MecA is a bacterial adaptor protein, and the target here is the version from Oscillospiraceae, or possibly one domain of it.

Target sequence: MKIEPFEGGRVRVTLKQSEMTALGLSYEELLLGGEGLQKALGALLWQLQEKTGLHGVGQRVLIEATLGESGGCELVLSGLREPSRYRIKEGQLVPRLFWFAGLPQLVQGCKAVFTHMSHRIYRSSLYYRGGYILSVTPIDGPRAGAAQLLGEFGGYLGRGELLEELVCEHAKPIRCGDAIDAVSRYL

Starting binder, a 64-residue minibinder: RRRRRRIRILLDIQVVEEREVETEDGDDVIVIVDLNVTLYRIDDDGVARKEAPFRVLLFLLVRR

Computed backbone of the complex, before any changes:
């Protein structure tokens, strides 16, 4: 995503269609609302904070969205705090990968995380190669309860972006960015 | 020619809980912030429609 200063202390964020999909954000959800919008806006605030240090903690944040030319969008955000105050430590956003032999086990694991801890998930992605591979990036680091909970339903494969890149090259991607949400809502 | 639509969303972000965790070297602090976010949709007339609140957890690195 592209993040620029904008007049009056505002911030302009430009998202391509692919970046919107990765956040689980759609222009239709921005227009009409829905449960997916809340999660997507949380993820947006997370990425803004990670990349710039800007945050809305204790603030009223106004978001003005317009449709972009190529199916993305432009967001203008007001009310963010200055970048020097807060930052996310970069080493905290590490994907953890889990293997599930069948759909029932995957659905059980995803629903458990979705019900109890969805606000603690930065992103999740689902892949298939002879079984289901779920990648989960927790917000709260290596001791995240979501990873422990998923281990009760599936087998832990490992961690790190390199492992996920290997999986992405050799397995069919099914859903990126919001896999836990999608499985929990639609299956 | 279709009119461009501008969508306005207001987030009222309230702190429910903060917790500080010192880093290994003690120069920085990680603040774990649990937030309650109330979402309002603002129509073209400036009327705000409140939606159900939701929770967000943030990890903030703060230099001491």
């Amino acid at each position: 995503m592209k993040i620029e200063p904008f007049e009056g202390g505002r911030v302009r964020v430009t998202l391509k269609q692919s970046e919107m999909t990765a956040l689980g954000l759609s222009y239709e959800e921005l227009l009409l609302g829905g449960e997916g919008l809340q999660k997507a806006l949380g993820a947006l605030l997370w990425q803004l904070q990670e990349k710039t240090g800007l945050h809305g903690v204790g603030q009223r944040v106004l978001i003005e969205a317009t449709l972009g030319e190529s199916g993305g969008c432009e967001l203008v955000l007001s009310g963010l705090r200055e970048p020097s105050r807060y930052r996310i430590k970069e080493g905290q956003l590490v994907p953890r990968l889990f293997w599930f032999a069948g759909l029932p086990q995957l659905v059980q694991g995803c629903k458990a995380v979705f019900t109890h801890m969805s606000h603690r998930i930065y992103r999740s992605s689902l892949y298939y190669r002879g079984g289901y591979i779920l990648s989960v990036t927790p917000i709260d680091g290596p001791r995240a309860g979501a990873a422990q909970l998923l281990g009760e339903f599936g087998g832990y494969l490992g961690r790190g972006e390199l492992l996920e890149e290997l999986v992405c090259e050799h397995a069919k991607p099914i859903r990126c960015g919001d896999a836990i949400d999608a499985v929990s809502r639609y299956l | 020619r279709r009119r461009r639509r501008r969508i306005r969303i207001l987030l009222d972000i309230q702190v429910v809980e903060e917790r500080e965790v010192e880093t290994e070297d003690g120069d920085d602090v990680i603040v774990i912030v649990d937030l309650n976010v109330t979402l309002y949709r603002i129509d073209d007339d400036g009327v705000a429609r409140k939606e159900a609140p939701f929770r967000v957890l943030l990890f903030l690195l703060v230099r001491r």

The site takes in the target's strand from G58 to L67, helical residues including L30, L31, L37 and W46, and a region around H119, Y122, I139 and R185. All structures and binding effects described here are computed, and none is measured in the laboratory. Mutations always refer to the binder. Each variant is compared with the template, the best design so far, which is initially the starting binder.

## Variant 1: R6K+I13K+A52M

Computed binding goes down sharply with R6K+I13K+A52M. In the template, binder R6 lies against target E64 and T66, and the backbone of binder A52 hydrogen-bonds to target Q38. Binder I13, in the first strand, pairs with the backbone of target G58 and Q59 and rests against G56. A charge may be unwelcome there, but the variant cannot be docked reliably, so the cause is uncertain.

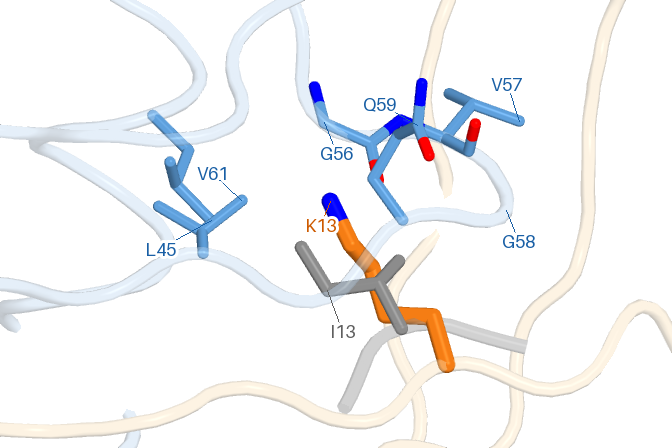
I13K near target L45, G56 and V61, laid onto the template's pose, with the old side chain gray, the new one orange and target residues blue. Only one of the repeated predictions is pictured each time, with dashes for its possible hydrogen bonds; the text goes by what most predictions agree on, which may be fewer bonds.

## Variant 2: R41A+F54I

R41A+F54I is expected to hurt. Binder R41, in the second strand, hydrogen-bonds to the backbone of target L30 and L31, while binder F54, in the fourth, leans on target Q38. Alanine cannot make those side-chain bonds, and isoleucine lacks the flat ring. Either loss could matter, and no dependable pose emerges to separate them.

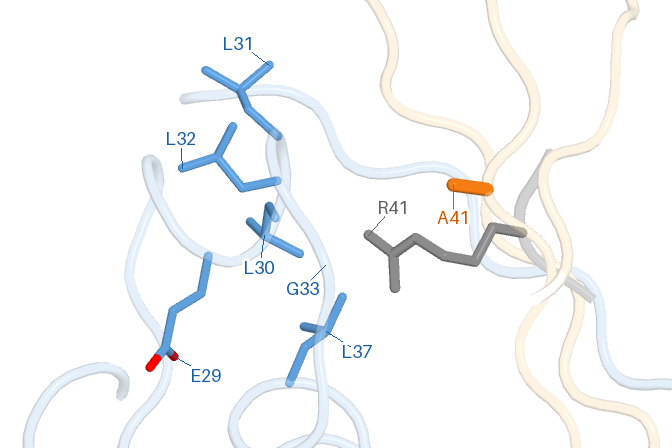
R41A beside target E29, L30, L31 and L32.

## Variant 3: V15W

On its own, V15W is inferior by the score. Binder V15, in the first strand, only grazes target V57 and G58. The variant's placement is uncertain, but a plausible inference is that tryptophan is too bulky for this spot.

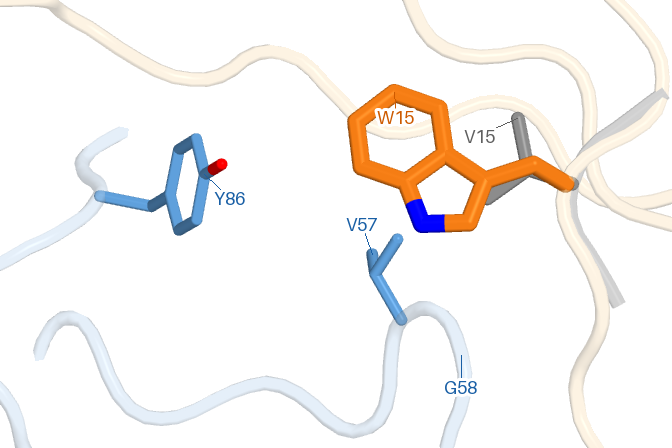
V15W near target V57, G58 and Y86, laid onto the template's pose.

## Variant 4: R8Q+R55K+L61I

Computed binding holds about level with R8Q+R55K+L61I, and the template stays. Binder Q8 hydrogen-bonds to target E64, which the arginine merely lay against. Binder I61 turns a packing contact with target R87 into backbone pairing and also meets K89 and Q92. Binder K55, however, puts a positive charge near target R185, where the arginine had no lasting contact. These effects may cancel.

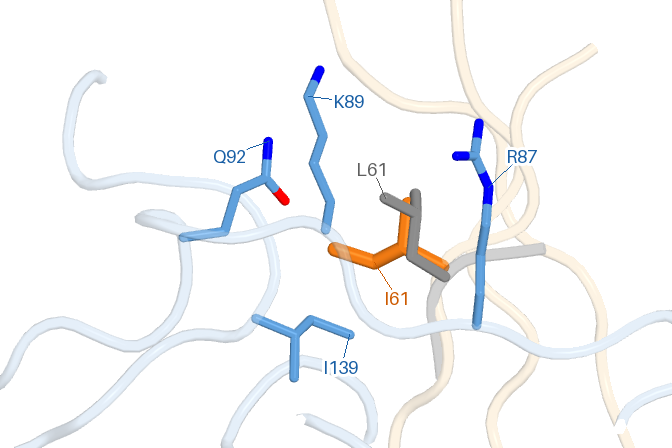
L61I near target R87, K89 and Q92, with the old binder laid onto the new pose.

## Variant 5: F59R

F59R is expected to make little difference and is not adopted. Binder F59, in the fourth strand, rests on target I139. The arginine instead lies along target I121 and Y122, hydrogen-bonds to the I121 backbone and forms a salt bridge with D181. The binder also repositions, gaining contact with target L37, L41 and L45 but losing it with Y27 and T66, which may offset the new polar bonds.

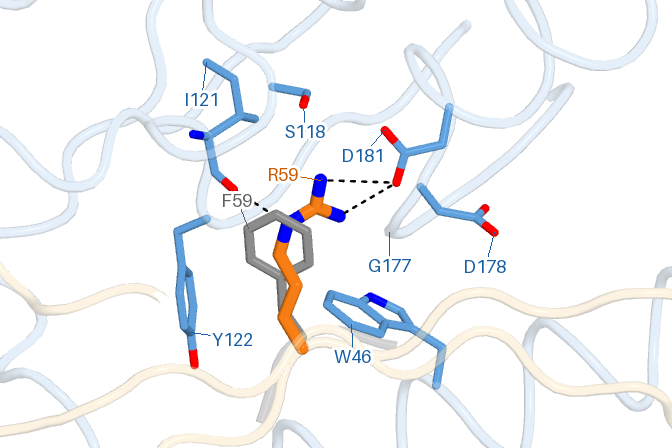
F59R near target I121, Y122 and D181, with the old binder laid onto the new pose.

## Variant 6: L11G+L61F

L11G+L61F is far inferior by the score, and yields no trustworthy pose. In the template, binder L11 pairs with the backbone of target V61 and covers I63, while binder L61 touches target R87. Glycine removes a hydrophobic side chain and tends to destabilize strands, making it a likely culprit, although the larger ring at binder position 61 may contribute.

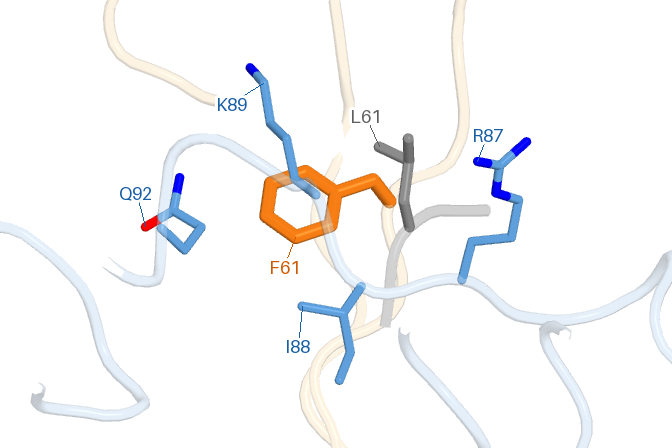
L61F near target R87, I88 and K89, laid onto the template's pose.

## Variant 7: R5G

With R5G, computed binding scarcely moves, so the template is unchanged. Binder R5, in the N-terminal loop, touches target L31 and hydrogen-bonds through its backbone to Y27. The glycine only brushes target Y27, and the binder settles differently. This arginine appears dispensable.

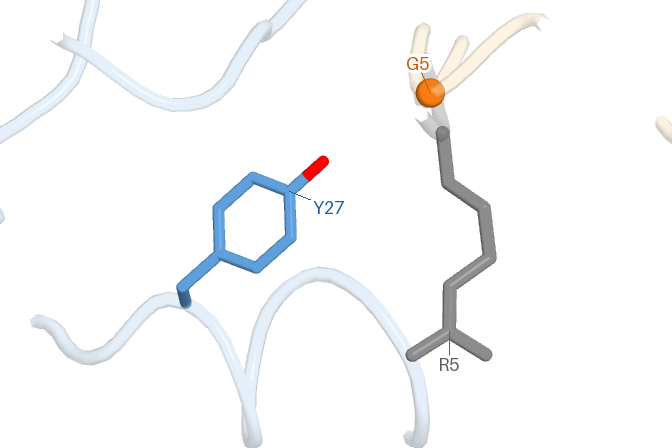
R5G beside target Y27, with the old binder laid onto the new pose.

## Variant 8: R4P+I7V+I9L

Computed binding goes up with R4P+I7V+I9L, which becomes the template. Binder V7 gives up contact with target Y27 but retains L30, L31 and backbone pairing with A65. Binder L9 still pairs with target I63 and now reaches L37. Binder P4 rests on target T66, and although the arginine's bond to the L67 backbone is gone, binder R5 now pairs there. The gain may reflect extended strand pairing and a closer hydrophobic fit, with no single mutation isolated.

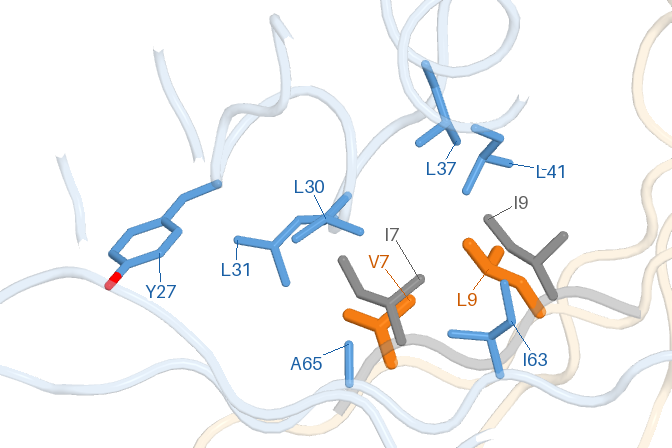
I7V and I9L among target L30, L31, L37, I63 and A65.

## Variant 9: F59R

On the new template, F59R is expected to help, and it is carried forward. Here the phenylalanine hardly reaches target I139. The arginine lies against target I121 and Y122 and hydrogen-bonds to the backbone of S118 and I121, while its own backbone bonds to Q49. The same mutation was neutral in variant 5, so its value depends on context, perhaps because the ring now has less contact to lose.

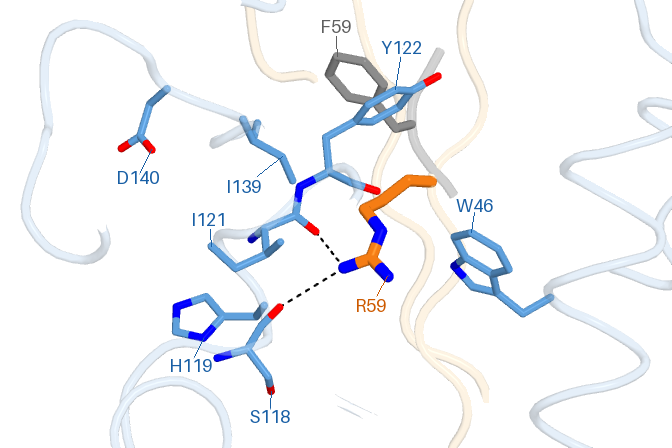
F59R near target S118, I121, Y122 and I139.

## Variant 10: L10V+E51D+F54L

L10V+E51D+F54L is expected to hurt considerably. Each mutation shortens a side chain. Binder L10 lies across target R60 and L62, which valine only skims. Binder L54 keeps target Q38 but loses the phenylalanine's contact with L41, and binder loop position 51 is marginal before and after. Thinner packing at positions 10 and 54 is a reasonable explanation.

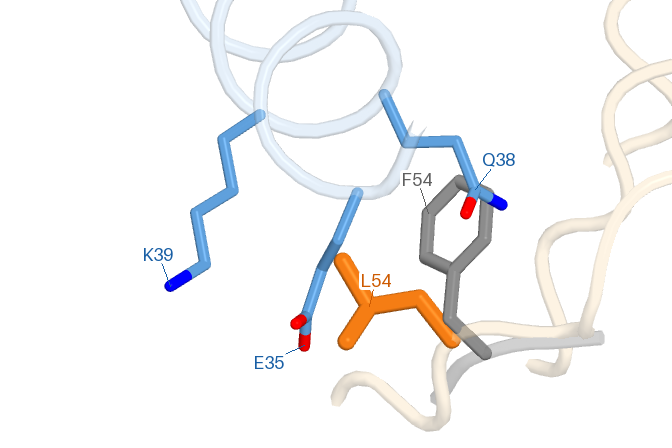
F54L near target E35, Q38 and K39, with the old binder laid onto the new pose.

## Variant 11: R19Y+Y40K+L60V

Computed binding drops steeply for R19Y+Y40K+L60V. Binder K40 brings a positive charge close to target R60, where the tyrosine had no persistent contact. Binder position 19 trades a faint contact with target H119 for faint ones with I139 and D140, and binder V60 still meets target Q49. The binder moves, and its R59 loses the bond to target S118. Charge repulsion may be partly responsible.

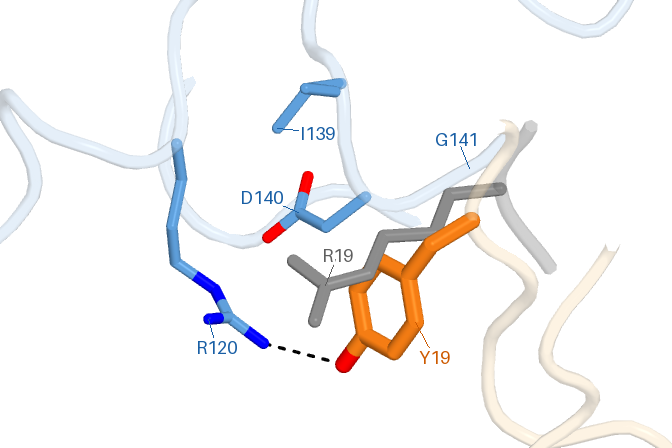
R19Y near target R120, I139 and D140, with the old binder laid onto the new pose.

## Variant 12: L9I+I30R+R41I

By the score, L9I+I30R+R41I is markedly inferior. Binder R30 loses the isoleucine's hold on target I139. Binder I41 touches target L37 but cannot replace the arginine's bonds to the backbone of E29, L30 and L31, and the binder changes position. Binder I9 keeps its contacts and adds target L41, so the other two mutations look more suspect. As in variant 2, losing binder R41 accompanies a decline.

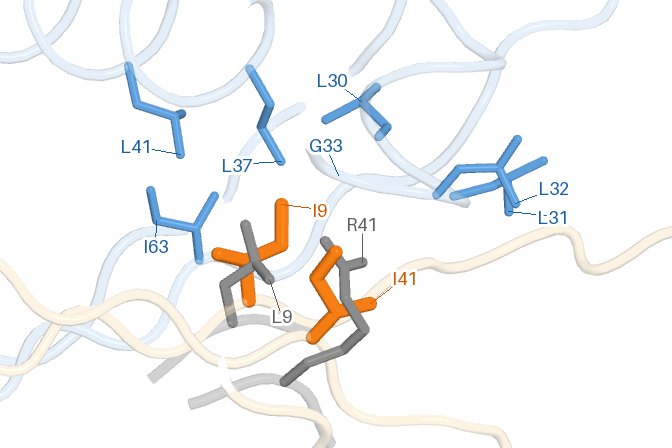
L9I and R41I near target L30, L31, L37 and L41.

## Variant 13: R5G+L60W

R5G+L60W is superior by the score and becomes the template. Binder G5 loses side-chain contact with target L31 and L67 but preserves the backbone pairing with L67. Binder W60 spans target Q49 and Y86, whereas the leucine reached only Q49. Elsewhere, binder D34 gains a salt bridge to target R185. Since R5G alone was neutral on the starting binder, the broad tryptophan ring is the likelier contributor, though it is never tested alone.

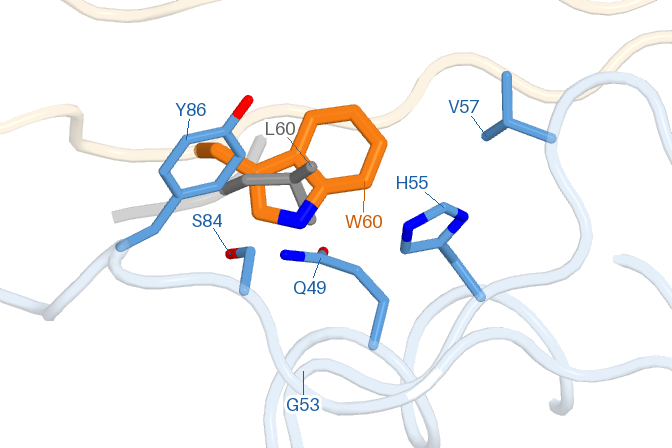
L60W near target Q49, V57 and Y86.

## Variant 14: T23V+A48E+A52G

T23V+A48E+A52G leaves computed binding essentially unchanged and is set aside. Binder V23 firms up a slight contact with target I139, and binder E48 forms a salt bridge to target R60 where alanine had no stable contact. Binder G52 loses the backbone bond to target Q38, which binder E51 takes over. The added contacts bring no evident net benefit.

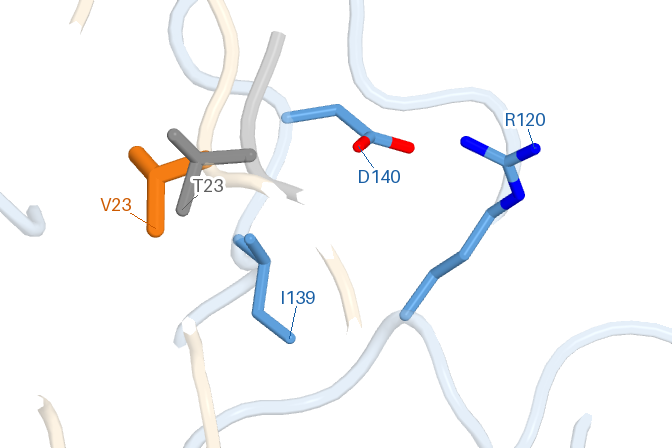
T23V near target R120, I139 and D140.

## Variant 15: E22Q+D28V+I30L

Computed binding rises with E22Q+D28V+I30L, and all three mutations enter the template. In the second strand, binder V28 exchanges the aspartate's salt bridge with target K89 for nonpolar contact with I88, while binder L30 remains against target Y122 and I139. Binder Q22 stays peripheral, near target R120. Binder E20 also gains a salt bridge to target R85, and binder L57 reaches target F114. Better hydrophobic coverage may explain the gain, which belongs to the set as a whole.

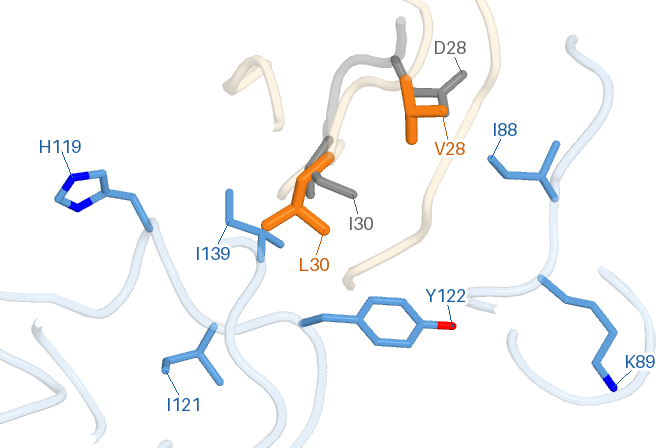
I30L and D28V near target I88, K89, Y122 and I139.

## Variant 16: P4N+L9E+D34S

P4N+L9E+D34S is expected to hurt badly. Binder E9 maintains backbone pairing with target I63 but loses the leucine's contact with L37, placing a carboxylate in hydrophobic surroundings. Binder S34 forfeits the salt bridge to target R185, and binder N4 loses the proline's slight contact with target L67. The first two changes seem the costliest, although their shares are unknown.

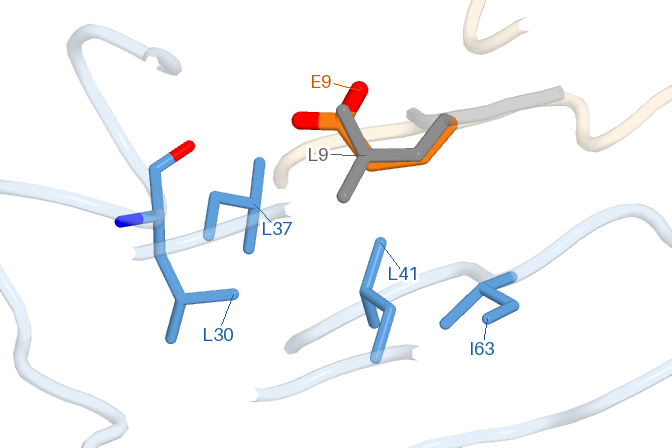
L9E among target L30, L37, L41 and I63.

## Variant 17: R6I+R55L

Computed binding goes down with R6I+R55L. Binder I6 loses the arginine's salt bridge to target E64 and only grazes A65 and T66. Binder L55 still lies against target R185 and removes a like-charge pairing, but the backbone bond to Y186 disappears. The lost polar contacts may outweigh any relief from repulsion.

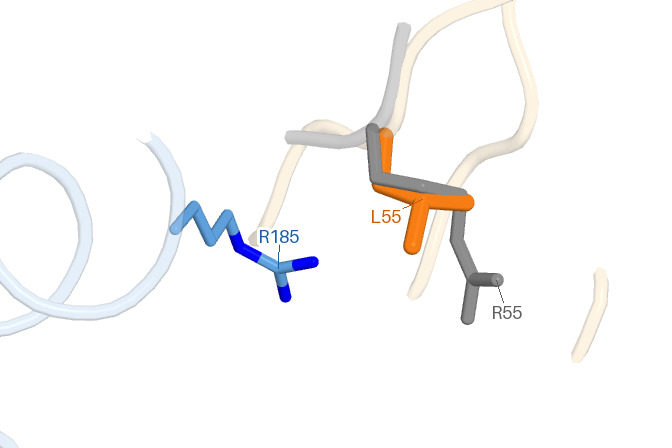
R55L beside target R185.

## The final design and the target's preferences

The best design is variant 15, which carries R4P+R5G+I7V+I9L+E22Q+D28V+I30L+F59R+L60W. It is far superior to the starting binder by the score, and its interface is predicted with confidence.

Final sequence: RRRPGRVRLLLDIQVVEEREVQTEDGDVVLVIVDLNVTLYRIDDDGVARKEAPFRVLLRWLVRR

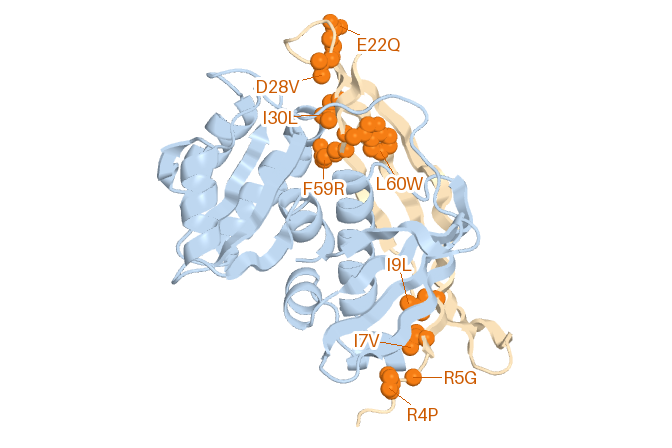
The whole final complex, with the target pale blue, the binder pale orange and side chains that differ from the start shown as orange spheres.

The predictions favor a binder whose first strand pairs with the target's strand from G58 to A65. Aliphatic side chains at binder positions 7, 9, 11 and 13 cover target L30, L31, L37, I63 and L45, while leucine at binder position 10 lies across target R60 and L62. Nonpolar residues at binder positions 28 and 30 suit target I88, Y122 and I139, and aromatic rings at binder positions 54 and 60 suit target Q38 and L41, and Q49 and R87, respectively.

The favored polar contacts join binder R59 to the backbone of target S118 and I121 and to D181, binder R41 to the backbone of target E29 to L31, binder R6 to target E64, and binder D34 to target R185. Of these residues, only R59 is tested alone, and its predicted benefit depends on the template.

The predictions disfavor tryptophan at binder position 15. Less certainly, because the mutations come in groups, they argue against charge at binder positions 9, 13 and 30, glycine at 11, smaller side chains at 10 and 54, and a lysine at 40 near target R60.